Redesigning a nanobody against a MarR family regulator

The target is a MarR family transcriptional regulator from Amycolatopsis, and the binder is a 118-residue nanobody.

Target sequence: MSSERAELVERILGGSRALSTETVMFHTAIAEQGGLSVVESKVADYLARFGPQTPKALSQLSGLAPASITALIDRLVGKGVVARKPHPEDRRKVLIEIDAGMMAAAAPMWDHLVKSVREACERYTEGELETVLRFLADVTAITHESTEMITHGNR

Starting design: QVQLVESGGGLVQPGGSLRLSCVDSRSSSYVLQWNWYRQAPGKERELVAALDIVKRTIYADSVKGRFTISRDNAKNTVYLQMRDLKPEDTAVYYCNLGSYFFFSEGPWGQGTQVTVSS

Residues are numbered sequentially along each chain, not by an antibody scheme. All structures and binding effects here are computed, not measured.

In the starting design, CDR1 residue Y30 lies along target L133, R134 and A137, hydrogen bonding to R134. CDR2 residues I53 and V54 continue along that helix to H144. Binder Q33, L47, A50 and I58 surround target F50. In CDR3, F101 meets target W110 and V114, while F103 covers target R49 through G51. This design serves as the current lead.

Combining I53T, V54L, Y100W and F101W is predicted to be strongly deleterious. No reliable pose emerges. Three changes fall on residues with hydrophobic target contacts, so added polarity at 53 or added bulk may spoil the fit, but their effects cannot be separated.

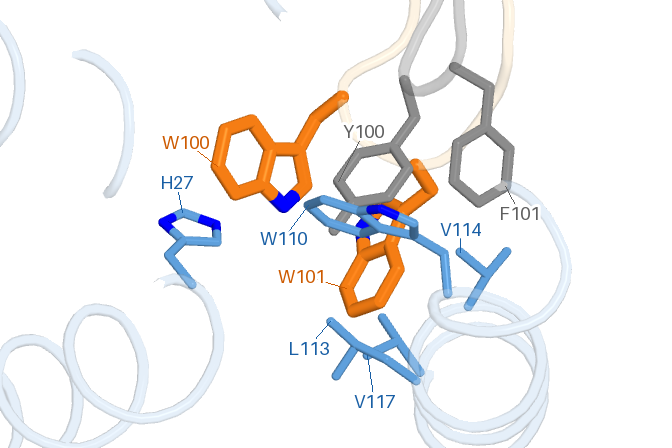
F101W and Y100W overlaid on the earlier pose near target W110 and V114, with old side chains gray, new ones orange and target residues blue. Throughout, dashed lines are the polar contacts of just the one model drawn; the description keeps to bonds found in a majority of the models.

Y30L with F103V is predicted to be neutral. Leucine keeps only target A137 and gives up the R134 hydrogen bond, while V103 has no stable partner. Binder L32 replaces I53 against A137. Neither aromatic ring appears essential.

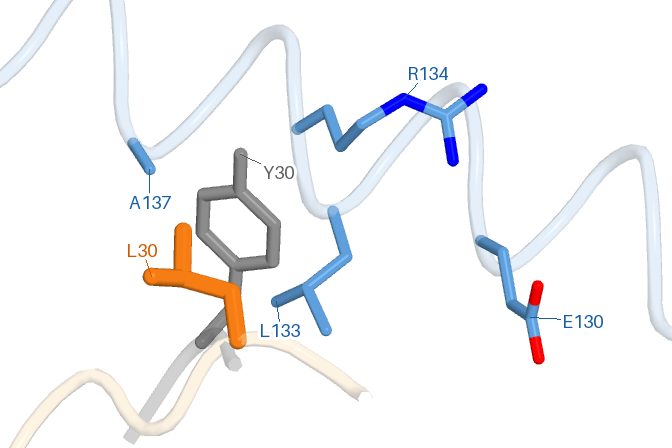
Y30L beside target L133, R134 and A137.

For F103Q alone, the predicted effect is neutral. Glutamine leaves target F50 and G51, stays against R49 and hydrogen bonds to D45. The polar contact may offset the lost ring packing.

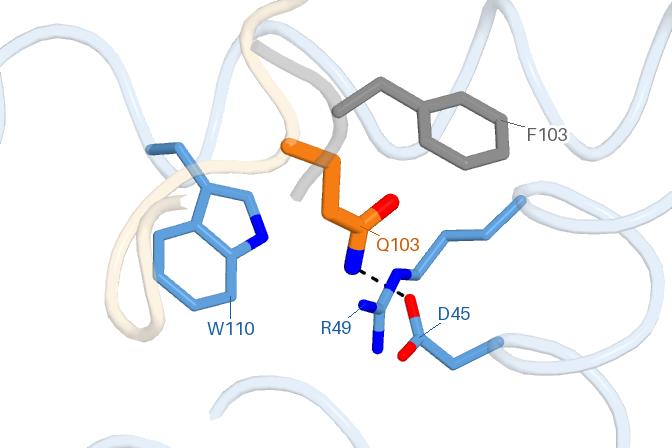
F103Q near target D45, R49 and W110, with the old binder overlaid on the new pose.

Y30D with R56V is predicted to be strongly deleterious. The model finds no dependable pose. Binder R56 only grazed target H144, whereas Y30 had substantial contacts. A short carboxylate may be poorly suited to target L133 and A137, though R56V could also contribute.

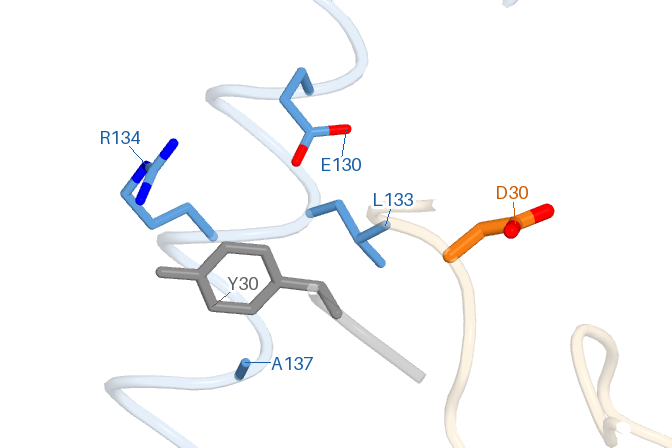
Y30D overlaid on the earlier pose near target E130, L133, R134 and A137.

A design with I53P, R56N, F102Y and F103V is predicted to be deleterious. P53 loses target A137 and T140, and neither N56 nor V103 holds a contact. Y102 reaches target M103 and binder D52 forms a salt bridge with target R49, apparently without compensating. Since F103V was tolerated earlier, lost packing at 53 is a plausible cause.

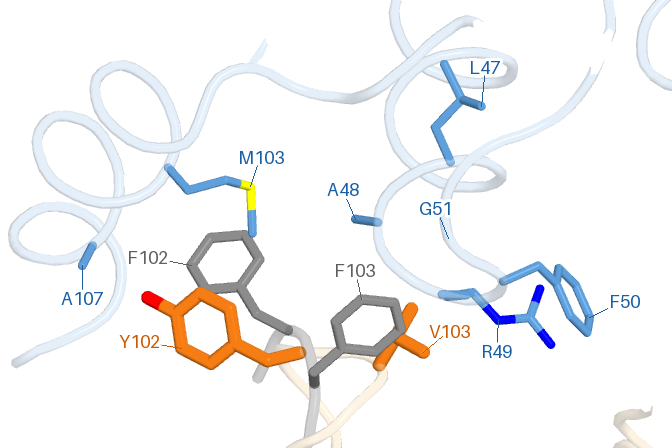
F103V and F102Y near target R49, F50 and M103.

Together, I53V, Y100L, F101V and F102W are predicted to be neutral. V53 retains target A137 and T140. The pose shifts: L100 and V101 meet target R49, W102 hydrogen bonds to D45 and lies against A106, A107 and W110, and binder F103 takes over target W110 and V114. CDR3 seems able to cover this patch in several ways.

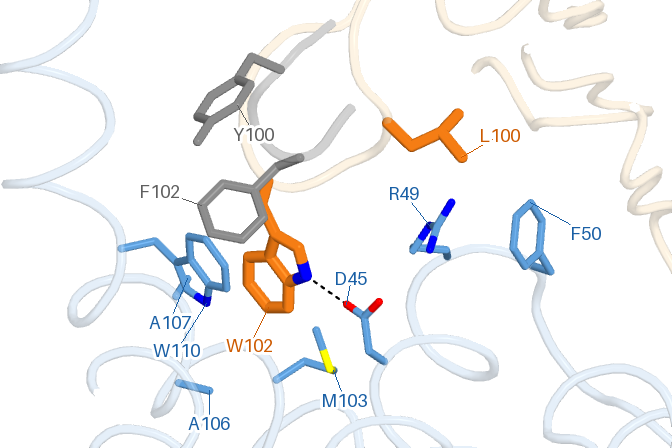
F102W and Y100L near target D45, R49 and W110, with the old binder overlaid on the new pose.

The single change A50F in CDR2 is predicted to be beneficial. Alanine already touched target F50, but a phenyl ring offers it far more nonpolar surface, which probably explains the gain. Binder L32 also reaches target L136 and A137, while F103 leaves target R49. This becomes the current lead.

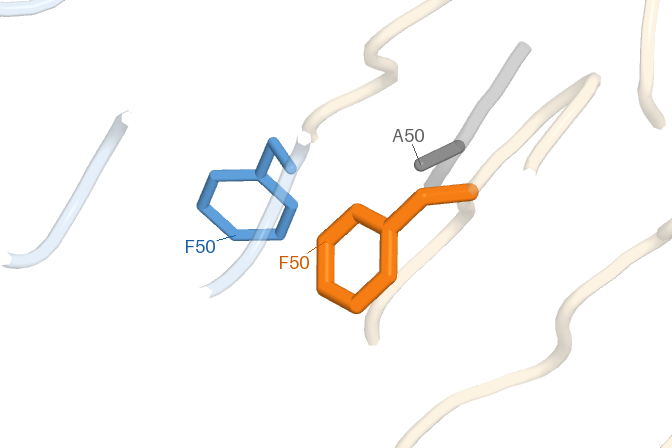
Binder A50F beside target F50.

On this background, F103Q is again predicted to be neutral. Binder F103 now rests against target M103, and glutamine gives that up without finding a steady partner. The ring seems to contribute little.

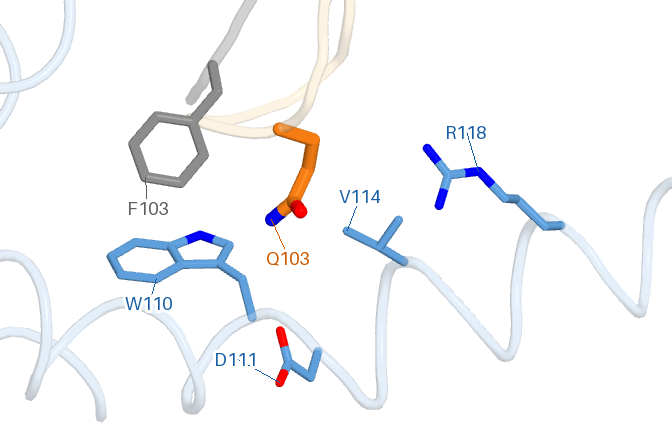
F103Q near target W110, D111 and V114, with the old binder overlaid on the new pose.

Y30V with E105K is predicted to be neutral. Valine keeps target R134 but loses L133 and A137, and binder F102 leaves target A48. Position 105 has no lasting contact with either charge, which may explain why the reversal is tolerated.

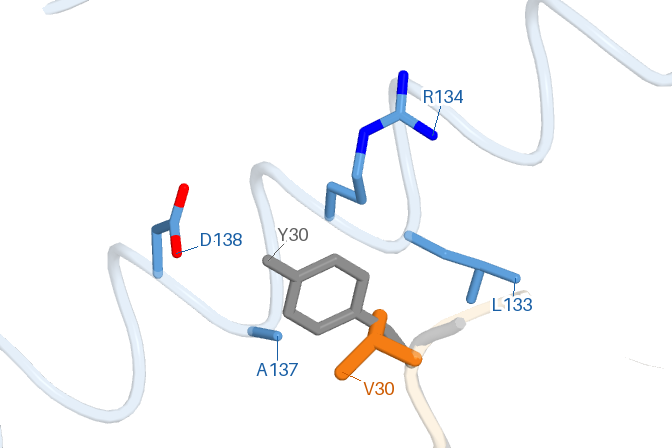
Y30V beside target L133, R134 and A137.

The prediction for S29N with Y30H is neutral. Asparagine, like serine, only brushes target E130, while histidine keeps L133 and R134 but not A137. A salt bridge appears between binder R26 and target E130 without a net gain.

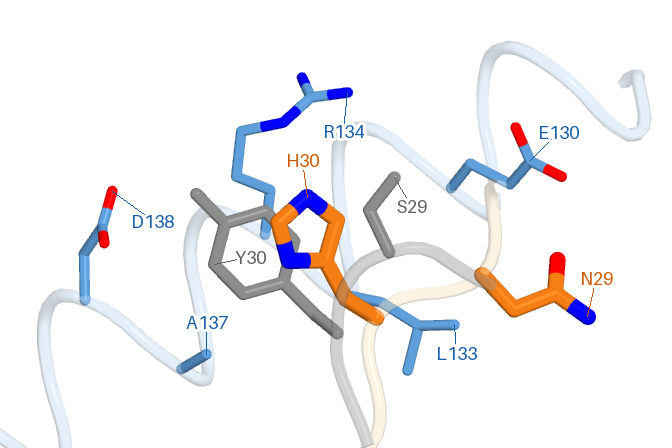
Y30H and S29N near target E130, L133 and R134.

Combining Y30V, L32M, Y100G and F103Q is predicted to be beneficial. V30 sits against target L133 and R134, and flexible M32 trades L136 for L133 while keeping A137. G100 gives up a glancing contact with target W110, and Q103 loses target M103. Y30V and F103Q appeared in neutral designs, which hints at a better methionine fit or a freer CDR3 backbone, but neither is isolated. All four changes enter the current lead.

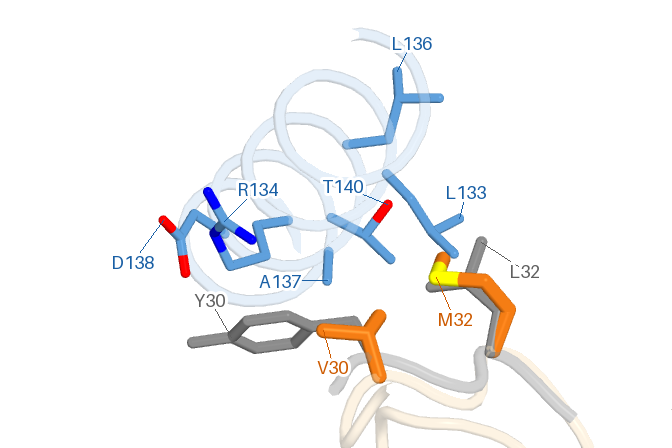
Y30V and L32M along target L133, R134, L136 and A137.

V30Y, F50A, G100Y and E105S together are predicted to be deleterious. Y30 regains target A137, Y100 meets W110, and S105 remains unengaged. Binder A50 still touches target F50, but with only a methyl group. Undoing A50F probably costs more than the added contacts return, though the other changes may share responsibility.

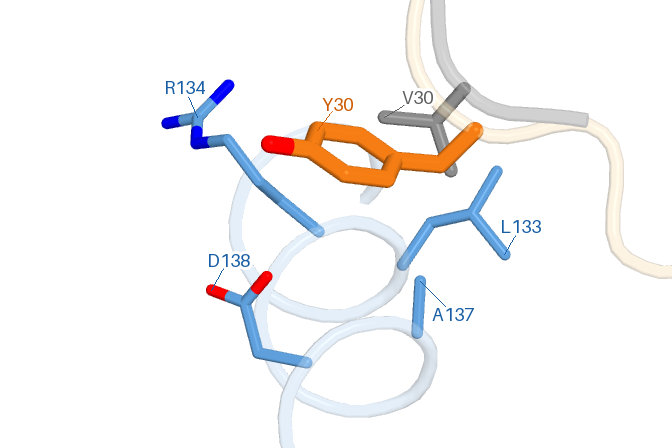
V30Y beside target L133, R134 and A137.

The set V54L, Y59F, S99A and F101A is predicted to be neutral. L54 trades target T140 for A141 and keeps H144, the F59 backbone hydrogen bonds to target Q53, and A99 still skims R49. A101 moves from target W110 and V114 to A48 and R49. Binder Q103 reaches W110, perhaps compensating.

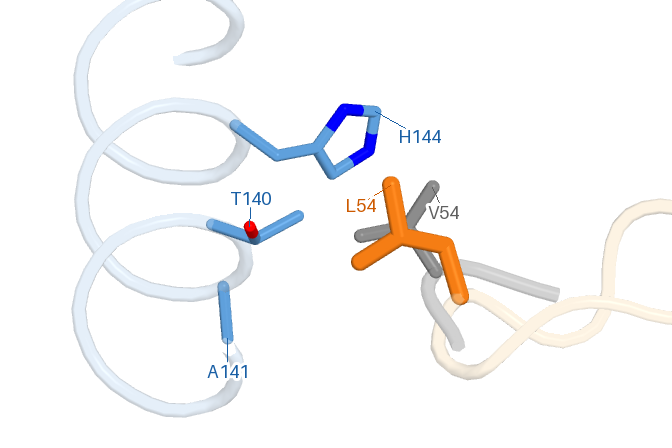
V54L beside target T140, A141 and H144.

V54F with G100Y is predicted to be strongly deleterious. F54 touches target T140, A141 and H144, and Y100 meets R49 with a backbone hydrogen bond. However, binder I53 loses target A137 and T140, and F101 loses V114. The added rings may displace their neighbors from better contacts, though neither change is tested alone.

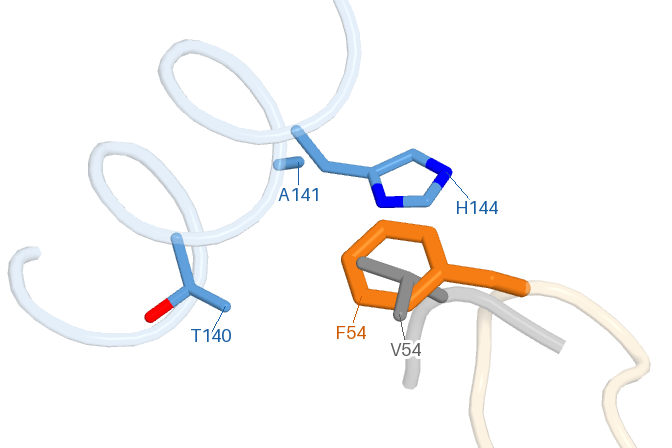
V54F beside target T140, A141 and H144.

Pairing S99A with F102P is predicted to be beneficial. The A99 backbone hydrogen bonds to target R49, which serine only grazed. P102 leaves target V114 and R118 for A107. Binder Q103, previously unengaged, now lies against target W110 and hydrogen bonds to D111 and the A107 backbone. Proline may stiffen the loop in a shape that presents glutamine well, although S99A could contribute. Both changes join the current lead.

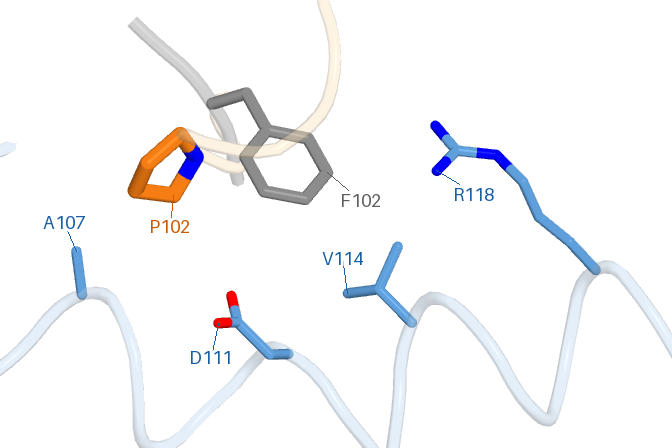
F102P near target A107, D111, V114 and R118.

S29T, F50H, R56K and Q103V are jointly predicted to be neutral. T29 preserves serine's hydrogen bond to target E130, H50 keeps a ring against target F50, and K56 skims Y46 instead of H144. V103 retains target W110 and V114 but loses glutamine's hydrogen bonds. The A99 bond also goes, and binder F101 moves to target A48, M103 and A107. The repacking may offset these losses.

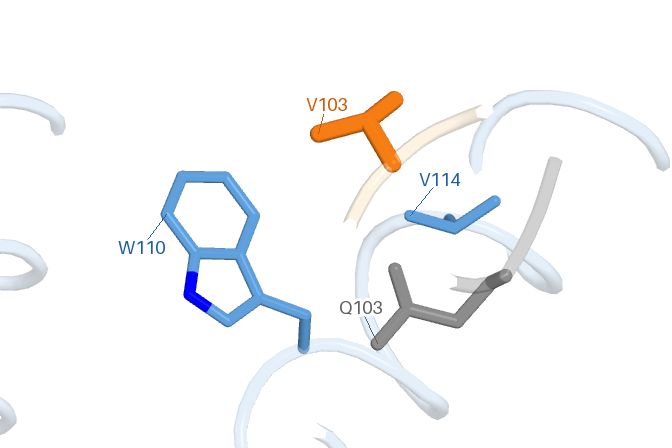
Q103V near target W110 and V114, with the old binder overlaid on the new pose.

G106S is predicted to be neutral. Neither residue holds a target contact. Nearby, target R118 exchanges a hydrogen bond with binder S104 for a salt bridge with E105, apparently an even trade.

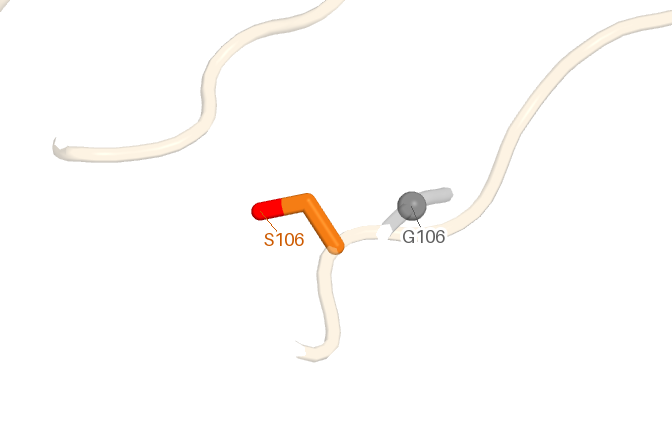
G106S, with no target residue close enough to draw.

The best design overall is the lead obtained with S99A and F102P, which also carries Y30V, L32M, A50F, Y100G and F103Q. Its interface is confidently modelled, and it is predicted to bind far better than the start.

Final design: QVQLVESGGGLVQPGGSLRLSCVDSRSSSVVMQWNWYRQAPGKERELVAFLDIVKRTIYADSVKGRFTISRDNAKNTVYLQMRDLKPEDTAVYYCNLGAGFPQSEGPWGQGTQVTVSS

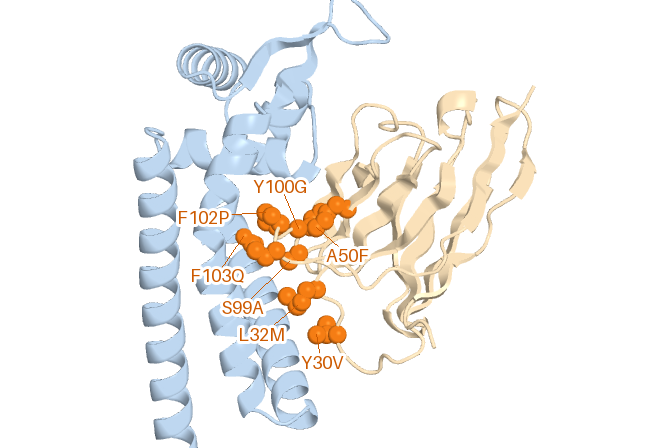
The final complex, with target pale blue, binder pale orange and side chains that differ from the start as orange spheres.

The predictions favor a binder that covers three patches. At target F50, they favor a ring at binder position 50, flanked by L47 and I58. A50F is the only gain traced to a single change, and histidine is tolerated in combination. Along the target helix from L133 to H144, they favor methionine at 32 and modest aliphatic side chains at 53 and 54, while position 30 accepts several uncharged residues. Around target A107, W110, D111 and V114, they favor a CDR3 with G100, P102 and nonpolar coverage of W110, supplied here by F101 and Q103. Glutamine adds hydrogen bonds, but these appear replaceable.

The predictions disfavor returning to alanine at 50. Aspartate at 30, threonine or proline at 53, phenylalanine at 54 and a restored tyrosine at 100 also warrant caution, although each appears only alongside other changes. Extra bulk is not expected to help when it displaces existing packing.